# Editing a minibinder against a Shewanella cyclic diguanosine monophosphate-binding protein

Target sequence: MDERRKFSRILFDTKATLSGDGMQWETRILDLSLNGALLEAPAAFAPASDSLLLSFTLPDSDVEVQMQALIAHQKPGMIGLTCQHIDVESISHLRRMVELNLGDASLLNRELENFIESHEKGD

Starting binder: SDLEEVRELVRILIEIARNPGNIEERAQRAIEKIEKFQDMVYEKGRHAASRVAQQLLYLAFTLKEGTPEEKKKALKIAEMMLKKLQ

Co-folded model of the target and the binder:
């Protein structure tokens, strides 16, 4: 049985743009955290690479958030992204919207463990 | 190494959280240091380090701008991170 998560998805159904290599697709956010996003799959989605820019405007402002992301998985109708880089202004705004997600330390633990493991193979 | 740099950044965040004089300015300096680290590790393809750096930026912004309750949570998280890094 999956661990119960209190997961705040404040930006559900927000319009977003995926772009890369001169191509652009419109989509919608189904789920968002600081580590990545789940999106509706755009029509005719055929990116030249797995590395894309995700951008969207916050619902309560005219502030644009941008993150460099990698396609982590694709399911029918959905695309999962991992965030590879995000600028400090975007994180400042997202912190207010995704604060509850970090209250569950399970995602933090997994990323930290991956990082430690990548460095513990040498001795 | 990246492990040593992350450990030092976590110690900085804990010190800021425990000694809150000029917390906004000190947190801002930490943000700038963490941003440089994220940019460097991302550019070099060290993706696990880059994602940990993103989490450190989140904690630093919480120390800069968060409520007292959010700052206490950020301190607990940073303390847990330091334990795992030692």
């Amino acid at each position: 049985m999956d661990e119960r998560r209190k997961f705040s998805r404040i930006l559900f159904d927000t319009k977003a743009t995926l772009s890369g290599d001169g191509m652009q697709w419109e989509t919608r956010i189904l789920d968002l955290s600081l580590n990545g996003a789940l999106l509706e799959a755009p029509a005719a989605f055929a990116p030249a690479s797995d590395s894309l820019l995700l951008s969207f405007t916050l619902p309560d402002s005219d502030v644009e958030v941008q993150m460099q992301a990698l396609i982590a998985h694709q399911k029918p109708g959905m695309i999962g992204l991992t965030c590879q880089h995000i600028d400090v202004e975007s994180i400042s705004h997202l912190r207010r919207m995704v604060e509850l997600n970090l209250g569950d330390a399970s995602l933090l633990n997994r990323e930290l463990e991956n990082f430690i493991e990548s460095h513990e193979k040498g001795d | 190494s990246d492990l040593e740099e992350v450990r030092e950044l976590v110690r900085i965040l804990i010190e800021i959280a425990r000694n809150p004089g000029n917390i906004e300015e000190r947190a801002q300096r930490a943000i700038e240091k963490i941003e440089k680290f994220q940019d460097m590790v991302y550019e070099k393809g060290r993706h696990a380090a880059s994602r940990v750096a993103q989490q450190l930026l989140y904690l630093a912004f919480t120390l800069k701008e968060g409520t007292p309750e959010e700052k206490k949570k950020a301190l607990k998280i940073a303390e847990m991170m330091l334990k795992k890094l030692q």

All structures and outcomes here are computed predictions, and none has been tested in the lab.

## 1. How would a binder carrying Ser50Gln and Thr67Ser fare?

Result: Likely worse than the starting design, which remains the incumbent. Ser50, in binder helix 3, hydrogen-bonds to the target's Gln84 backbone, while loop residue Thr67 makes no lasting contact. Glutamine may be too long for that bond, but the variant cannot be placed reliably.

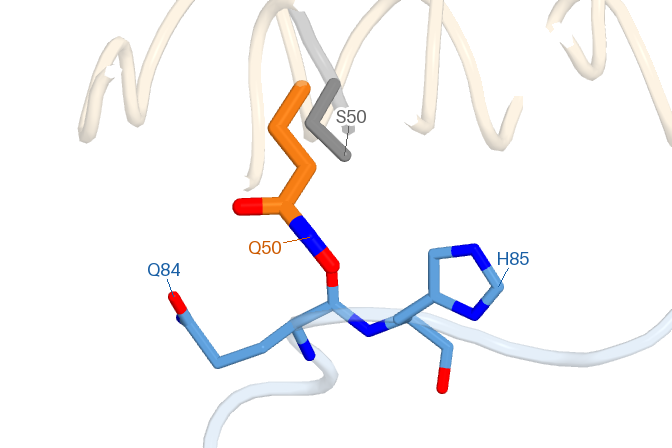
Ser50Gln near target Gln84 and His85, with the old side chain gray, the new one orange and target residues blue. In every panel, a dashed line is a polar contact in that particular model; the discussion ignores those that don't recur across predictions.

## 2. How do His47Glu, Gln54Asn and Phe61Asp alter recognition of the target?

Result: Predicted recognition improves, making this the incumbent. All three sit in helix 3. Glu47 trades the target's Gln84 for Leu70, and Asn54 keeps Ile86 but releases Cys83. Phe61 lay against target Val88, Ile91 and Ser92, whereas Asp61 hydrogen-bonds to Ser92 and forms a salt bridge with Arg95. That charge pairing may help, though no edit is tested alone.

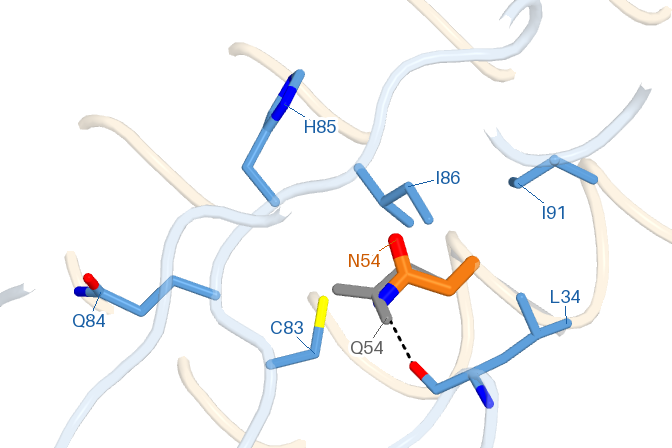
Gln54Asn near target Leu34, Cys83 and Ile86.

## 3. Does the variant with Asp2Ser and Glu47Met hold on more tightly?

Result: Seemingly not; its predicted grip loosens sharply. Asp2, in helix 1, touches the target's Phe115 and His119, and Glu47 touches its Leu70. Both edits remove a negative charge, but without a dependable model of the complex, the cause stays open.

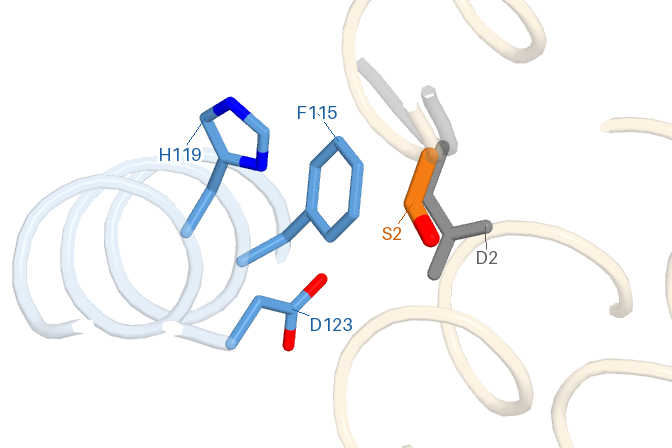
Asp2Ser near target Phe115, His119 and Asp123.

## 4. Would Asp61Trp and Met81Lys tighten or loosen the grip?

Result: Loosen it greatly, the prediction says. No convincing arrangement emerges. Tryptophan cannot reproduce Asp61's salt bridge to target Arg95, and lysine puts a charge where helix 4's Met81 meets the target's greasy Leu112. Either could hurt.

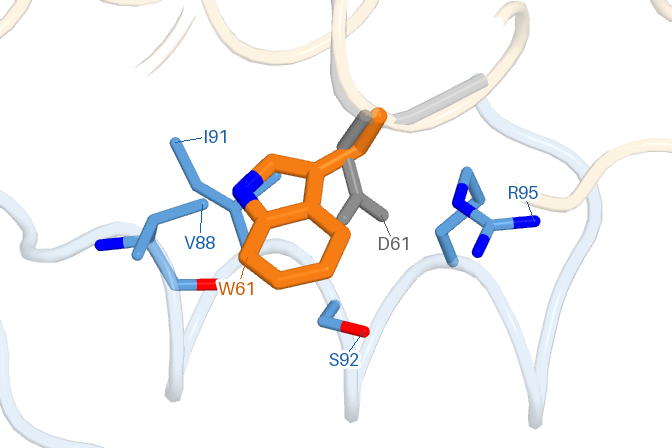
Asp61Trp, overlaid on the earlier design's pose, near target Ser92 and Arg95.

## 5. Do Leu57Ile, Leu59Ala and Asp61Glu cost any binding?

Result: Yes, much predicted binding is lost. In helix 3, Leu57 rests against target Val88 and Ile91, and Leu59 against Leu102. The edits reshape one hydrophobic side chain, trim another and lengthen the acid facing target Arg95. The new contacts are uncertain.

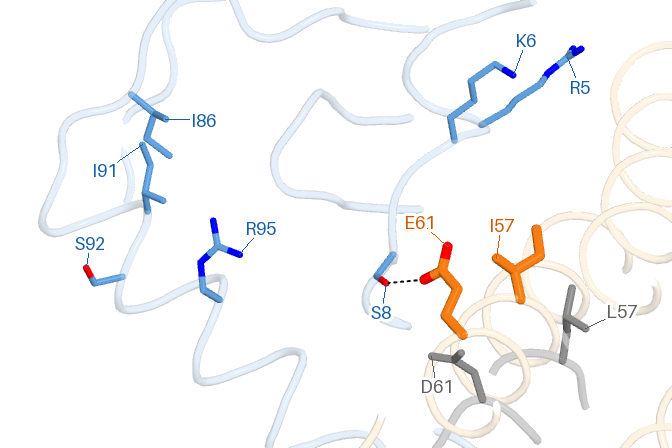
Asp61Glu and Leu57Ile, with target Ile86, Ile91, Ser92 and Arg95.

## 6. Is the variant with Ile31Val and Leu57Trp worth synthesizing for tighter binding?

Result: No, it is predicted to bind far worse. Ile31, in helix 2, shares the target's Val88 with Leu57. Shrinking one while enlarging the other may spoil that fit, although the docking is too doubtful to tell.

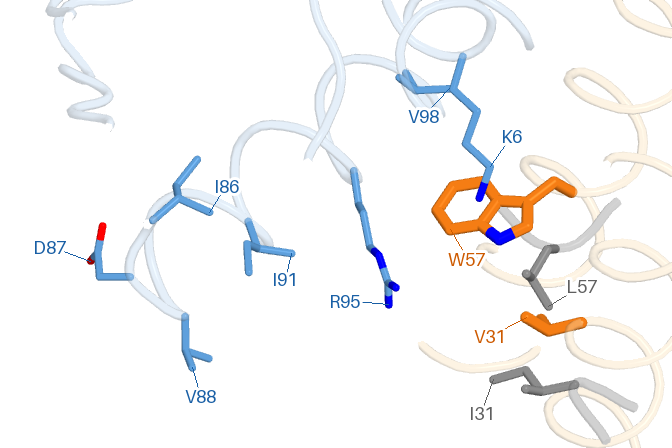
Leu57Trp and Ile31Val near target Val88 and Ile91.

## 7. How would Asp2Tyr with Arg51Asp compare with the incumbent?

Result: Likely far worse, with no settled binding mode. Arg51, in helix 3, touches target Asn35 and forms a salt bridge with Glu111, so aspartate could turn attraction into repulsion. Tyr2 also adds bulk where Asp2 met target Phe115 and His119.

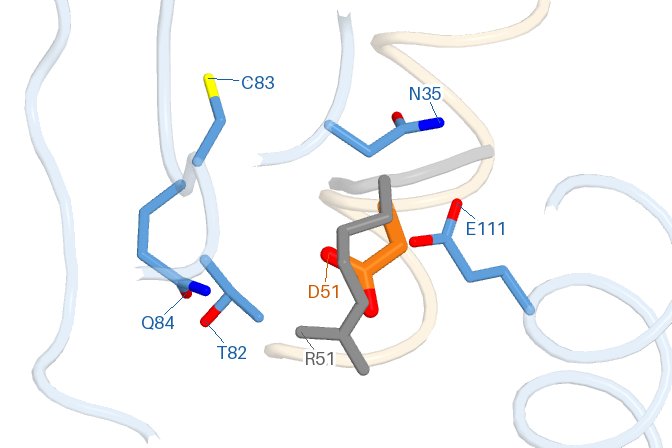
Arg51Asp near target Asn35 and Glu111.

## 8. What do Val52Ile and Gln55Met do to recognition?

Result: Recognition improves in the model, and this becomes the incumbent. In helix 3, Ile52 keeps valine's contacts with target Leu112 and Phe115 and adds Glu111. Met55 exchanges the target's Leu108 for Leu34, Leu102 and Glu111. Together they probably fill this leucine-rich surface better.

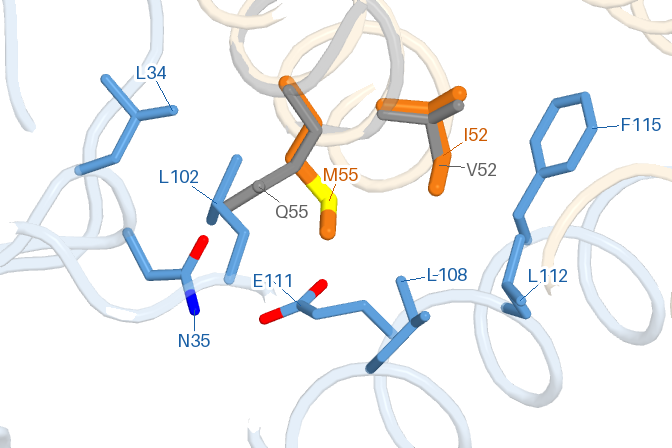
Gln55Met and Val52Ile among target Leu34, Leu102, Glu111, Leu112 and Phe115.

## 9. Does combining Leu3Lys, Gln38Arg and Glu47His give a tighter hold?

Result: Seemingly not; the modelled hold is much weaker. Lys3 in helix 1 still touches target Phe115 and His119, and Arg38 in helix 2 keeps glutamine's hydrogen bonds to His85 and the Ile86 backbone. His47 returns from target Leu70 to Gln84. These contacts do not explain the drop, though the binder's added positive charge might.

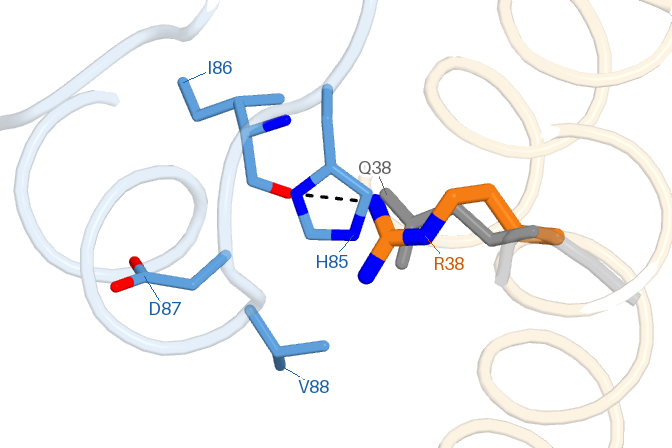
Gln38Arg near target His85 and Ile86.

## 10. Would Asp2Glu and Thr62Ala strengthen or weaken the grip?

Result: Strengthen it, by prediction, so both pass into a new incumbent. Glu2 touches target Phe115 as aspartate did, and Ala62 in helix 3 only grazes Arg95, like threonine. No new contact explains the gain. Both new residues favor helices more than the old ones, which may steady the binder.

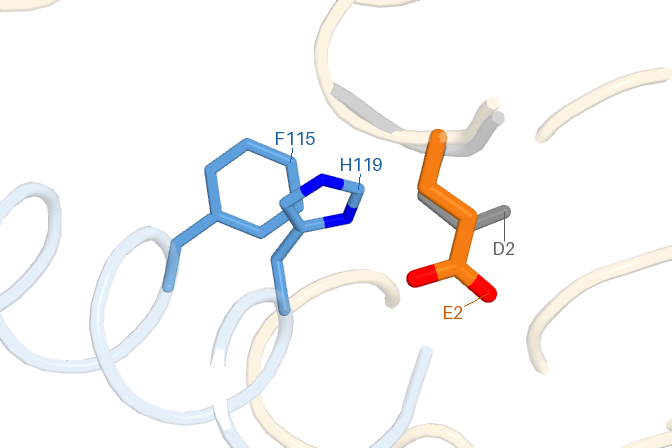
Asp2Glu near target Phe115 and His119.

## 11. Is there a binding cost to Gln38Glu and Glu65Asp?

Result: Yes, a large predicted one, and the binder's position becomes uncertain. Gln38 hydrogen-bonds to target His85 and the Ile86 backbone, and glutamate lacks its ability to donate hydrogen bonds. In helix 3, Asp65 may fall short of Glu65's salt bridge to target Arg96.

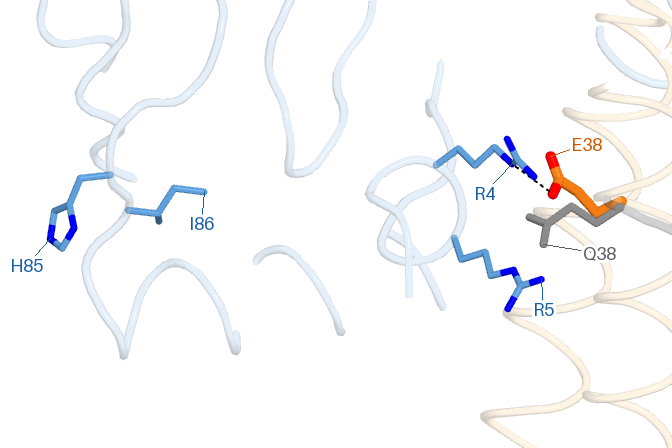
Gln38Glu near target His85 and Ile86.

## 12. Are Glu47Leu and Asn54Arg worth making for tighter binding?

Result: No, expected binding is far worse. Leu47 only brushes the target's Leu70 and Gln84. Where Asn54 touched target Leu34 and Ile86, arginine hydrogen-bonds to Asn35 and the Leu34 and Cys83 backbones. However, binder Met55 loses Leu34 and Gln38 loses its His85 bond, so the bulkier residue may disturb its neighbors.

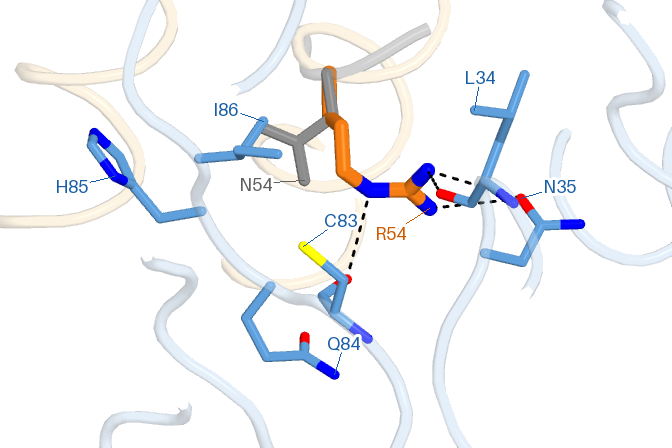
Asn54Arg near target Leu34, Asn35, Cys83 and Ile86.

## 13. How would the binder fare with Asp61Val and Ala62Lys?

Result: Likely far worse than the incumbent, with no trustworthy placement. Valine cannot make Asp61's polar links to target Ser92 and Arg95, and Lys62 adds a positive charge near that arginine. Both plausibly work against this basic patch.

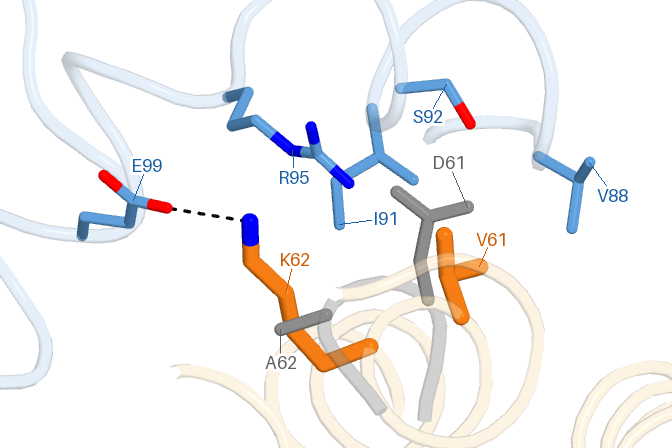
Asp61Val and Ala62Lys near target Ser92 and Arg95.

## 14. How do Tyr42Glu and Met80Glu change recognition?

Result: Predicted recognition worsens greatly. Tyr42, in helix 2, spans target Gln68, Gln84 and His85. Glutamate keeps only His85, hydrogen-bonding to it while binder Gln38 and Asp39 lose their bonds there. In helix 4, Glu80 keeps target Leu108 but drops Ala105. Charged side chains seem to cover these surfaces poorly.

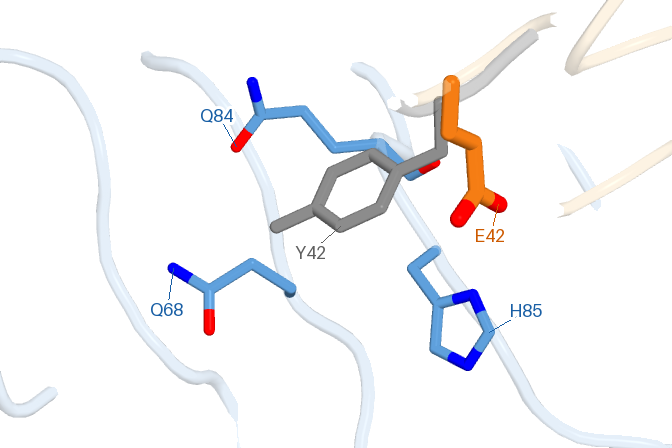
Tyr42Glu near target Gln68, Gln84 and His85.

## 15. Does the variant with Ala48Gly, Met55Ile and Leu57Phe grip more tightly?

Result: Seemingly not; its computed grip is far looser. In helix 3, Ala48 sat against target Asn114 and Phe115, but glycine just skims Phe115. Ile55 makes only glancing contacts where methionine reached target Leu34, Leu102 and Glu111. Phe57 keeps target Val88 and Ile91, so the first two edits look more suspect.

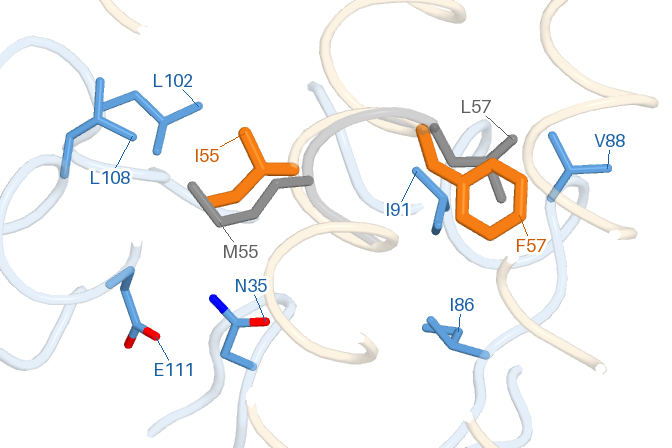
Met55Ile and Leu57Phe near target Val88, Ile91, Leu102 and Glu111.

## 16. Would Ser1Gln and Ile52Tyr tighten or loosen the hold?

Result: Loosen it, in the model. At the binder's tip, Gln1 gives up serine's faint contact with target His119. Tyr52 keeps target Leu112 and Phe115 but loses Glu111, and nearby binder Ala48 and Arg51 also shed contacts. The ring may be too large here.

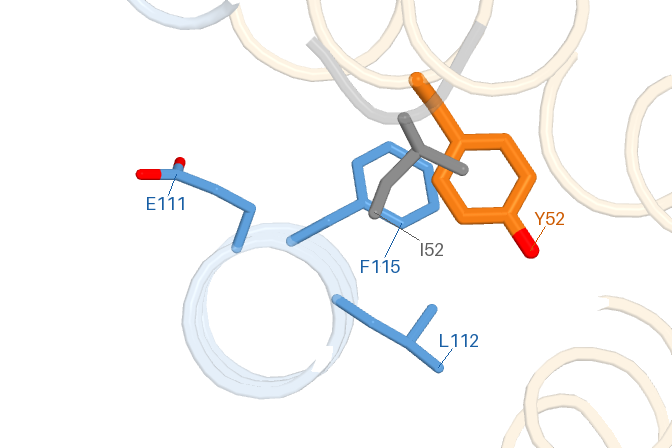
Ile52Tyr near target Glu111, Leu112 and Phe115.

## 17. Do Arg51Lys and Leu57Met cost us any binding?

Result: Yes, predicted binding falls. Lys51 keeps target Asn35 and hydrogen-bonds to Thr82, but loses the Glu111 salt bridge. Met57 retains target Val88 and Ile91. Positive charge alone may therefore not replace arginine's reach.

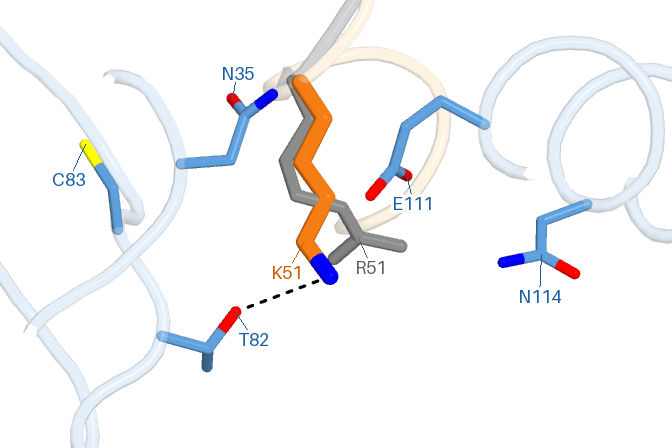
Arg51Lys near target Asn35, Thr82 and Glu111.

## 18. Is the variant with Tyr58Glu and Glu70Asp worth synthesizing?

Result: No, it probably binds far worse, and its modelled position is unreliable. Tyr58, in helix 3, lies among target Leu34, Ile91, Arg95, Leu100 and Leu102 and hydrogen-bonds to the Leu100 backbone. Glutamate likely suits that mostly greasy pocket badly. In helix 4, Asp70 shortens an acid that pairs with target Arg95.

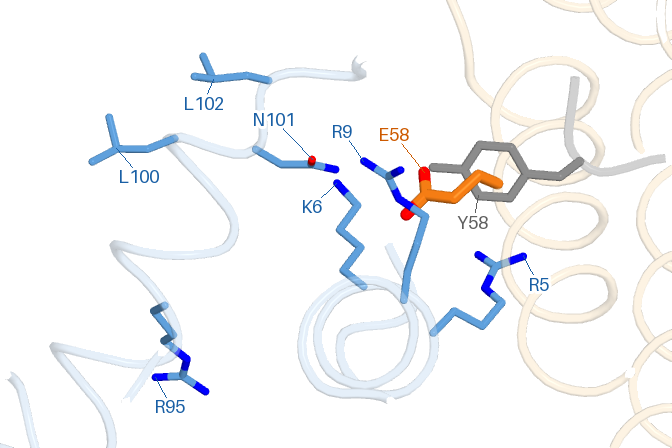
Tyr58Glu near target Arg95, Leu100 and Leu102.

## 19. How would Asp61Glu with Ala62Tyr compare with the incumbent?

Result: Likely far worse. Glu61 touches target Ile91 and Ser92 but loses aspartate's Ser92 hydrogen bond and Arg95 salt bridge. Tyr62 gains a bond to the target's Arg95 backbone, while binder Asn54 loses Leu34 and Ile86. The larger pair may nudge helix 3 out of place.

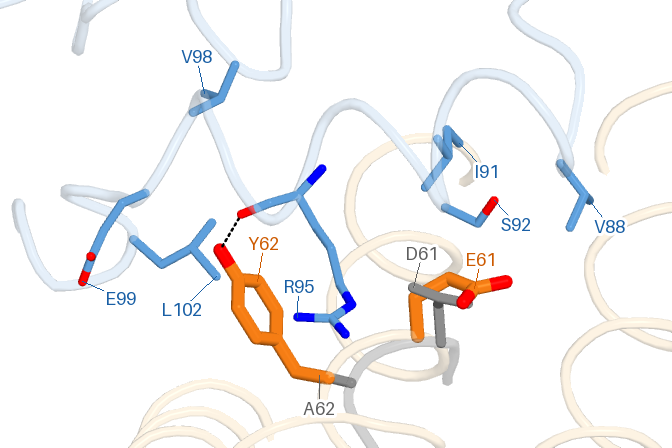
Asp61Glu and Ala62Tyr near target Ile91, Ser92 and Arg95.

## What this target wants from a binder

The best design is variant 10, which carries Asp2Glu, His47Glu, Val52Ile, Gln54Asn, Gln55Met, Phe61Asp and Thr62Ala. Its interface is confidently modelled, and it is predicted to bind far better than the start.

Final binder: SELEEVRELVRILIEIARNPGNIEERAQRAIEKIEKFQDMVYEKGREAASRIANMLLYLADALKEGTPEEKKKALKIAEMMLKKLQ

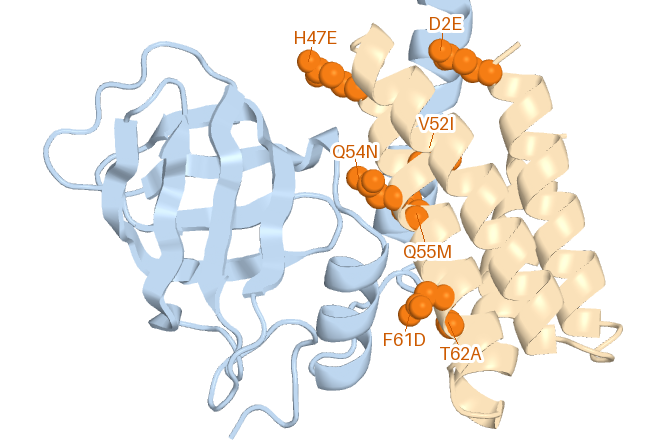
The final complex, with the target pale blue, the binder pale orange and side chains that differ from the start as orange spheres.

Because edits always came in groups, preferences at single positions are inferences. The predictions favor a well-fitted hydrophobic face on binder helix 3: Ile52 against target Leu112 and Phe115, Met55 and Tyr58 against Leu34 and Leu102, and Leu57 against Val88 and Ile91. Helix 4 extends that face, with Met80 and Met81 covering the target's Leu108.

Around it, they favor polar residues of the right reach: binder Arg51 for target Glu111, Asp61 for Ser92 and Arg95, and Gln38 and Tyr42 for His85. They also favor keeping binder Glu2 and Glu47, with compact Ala48, Asn54 and Ala62.

They disfavor charges replacing hydrophobic contacts, bulky rings at binder positions 52, 57 and 62, and extra hydrogen bonds gained at the expense of neighboring contacts.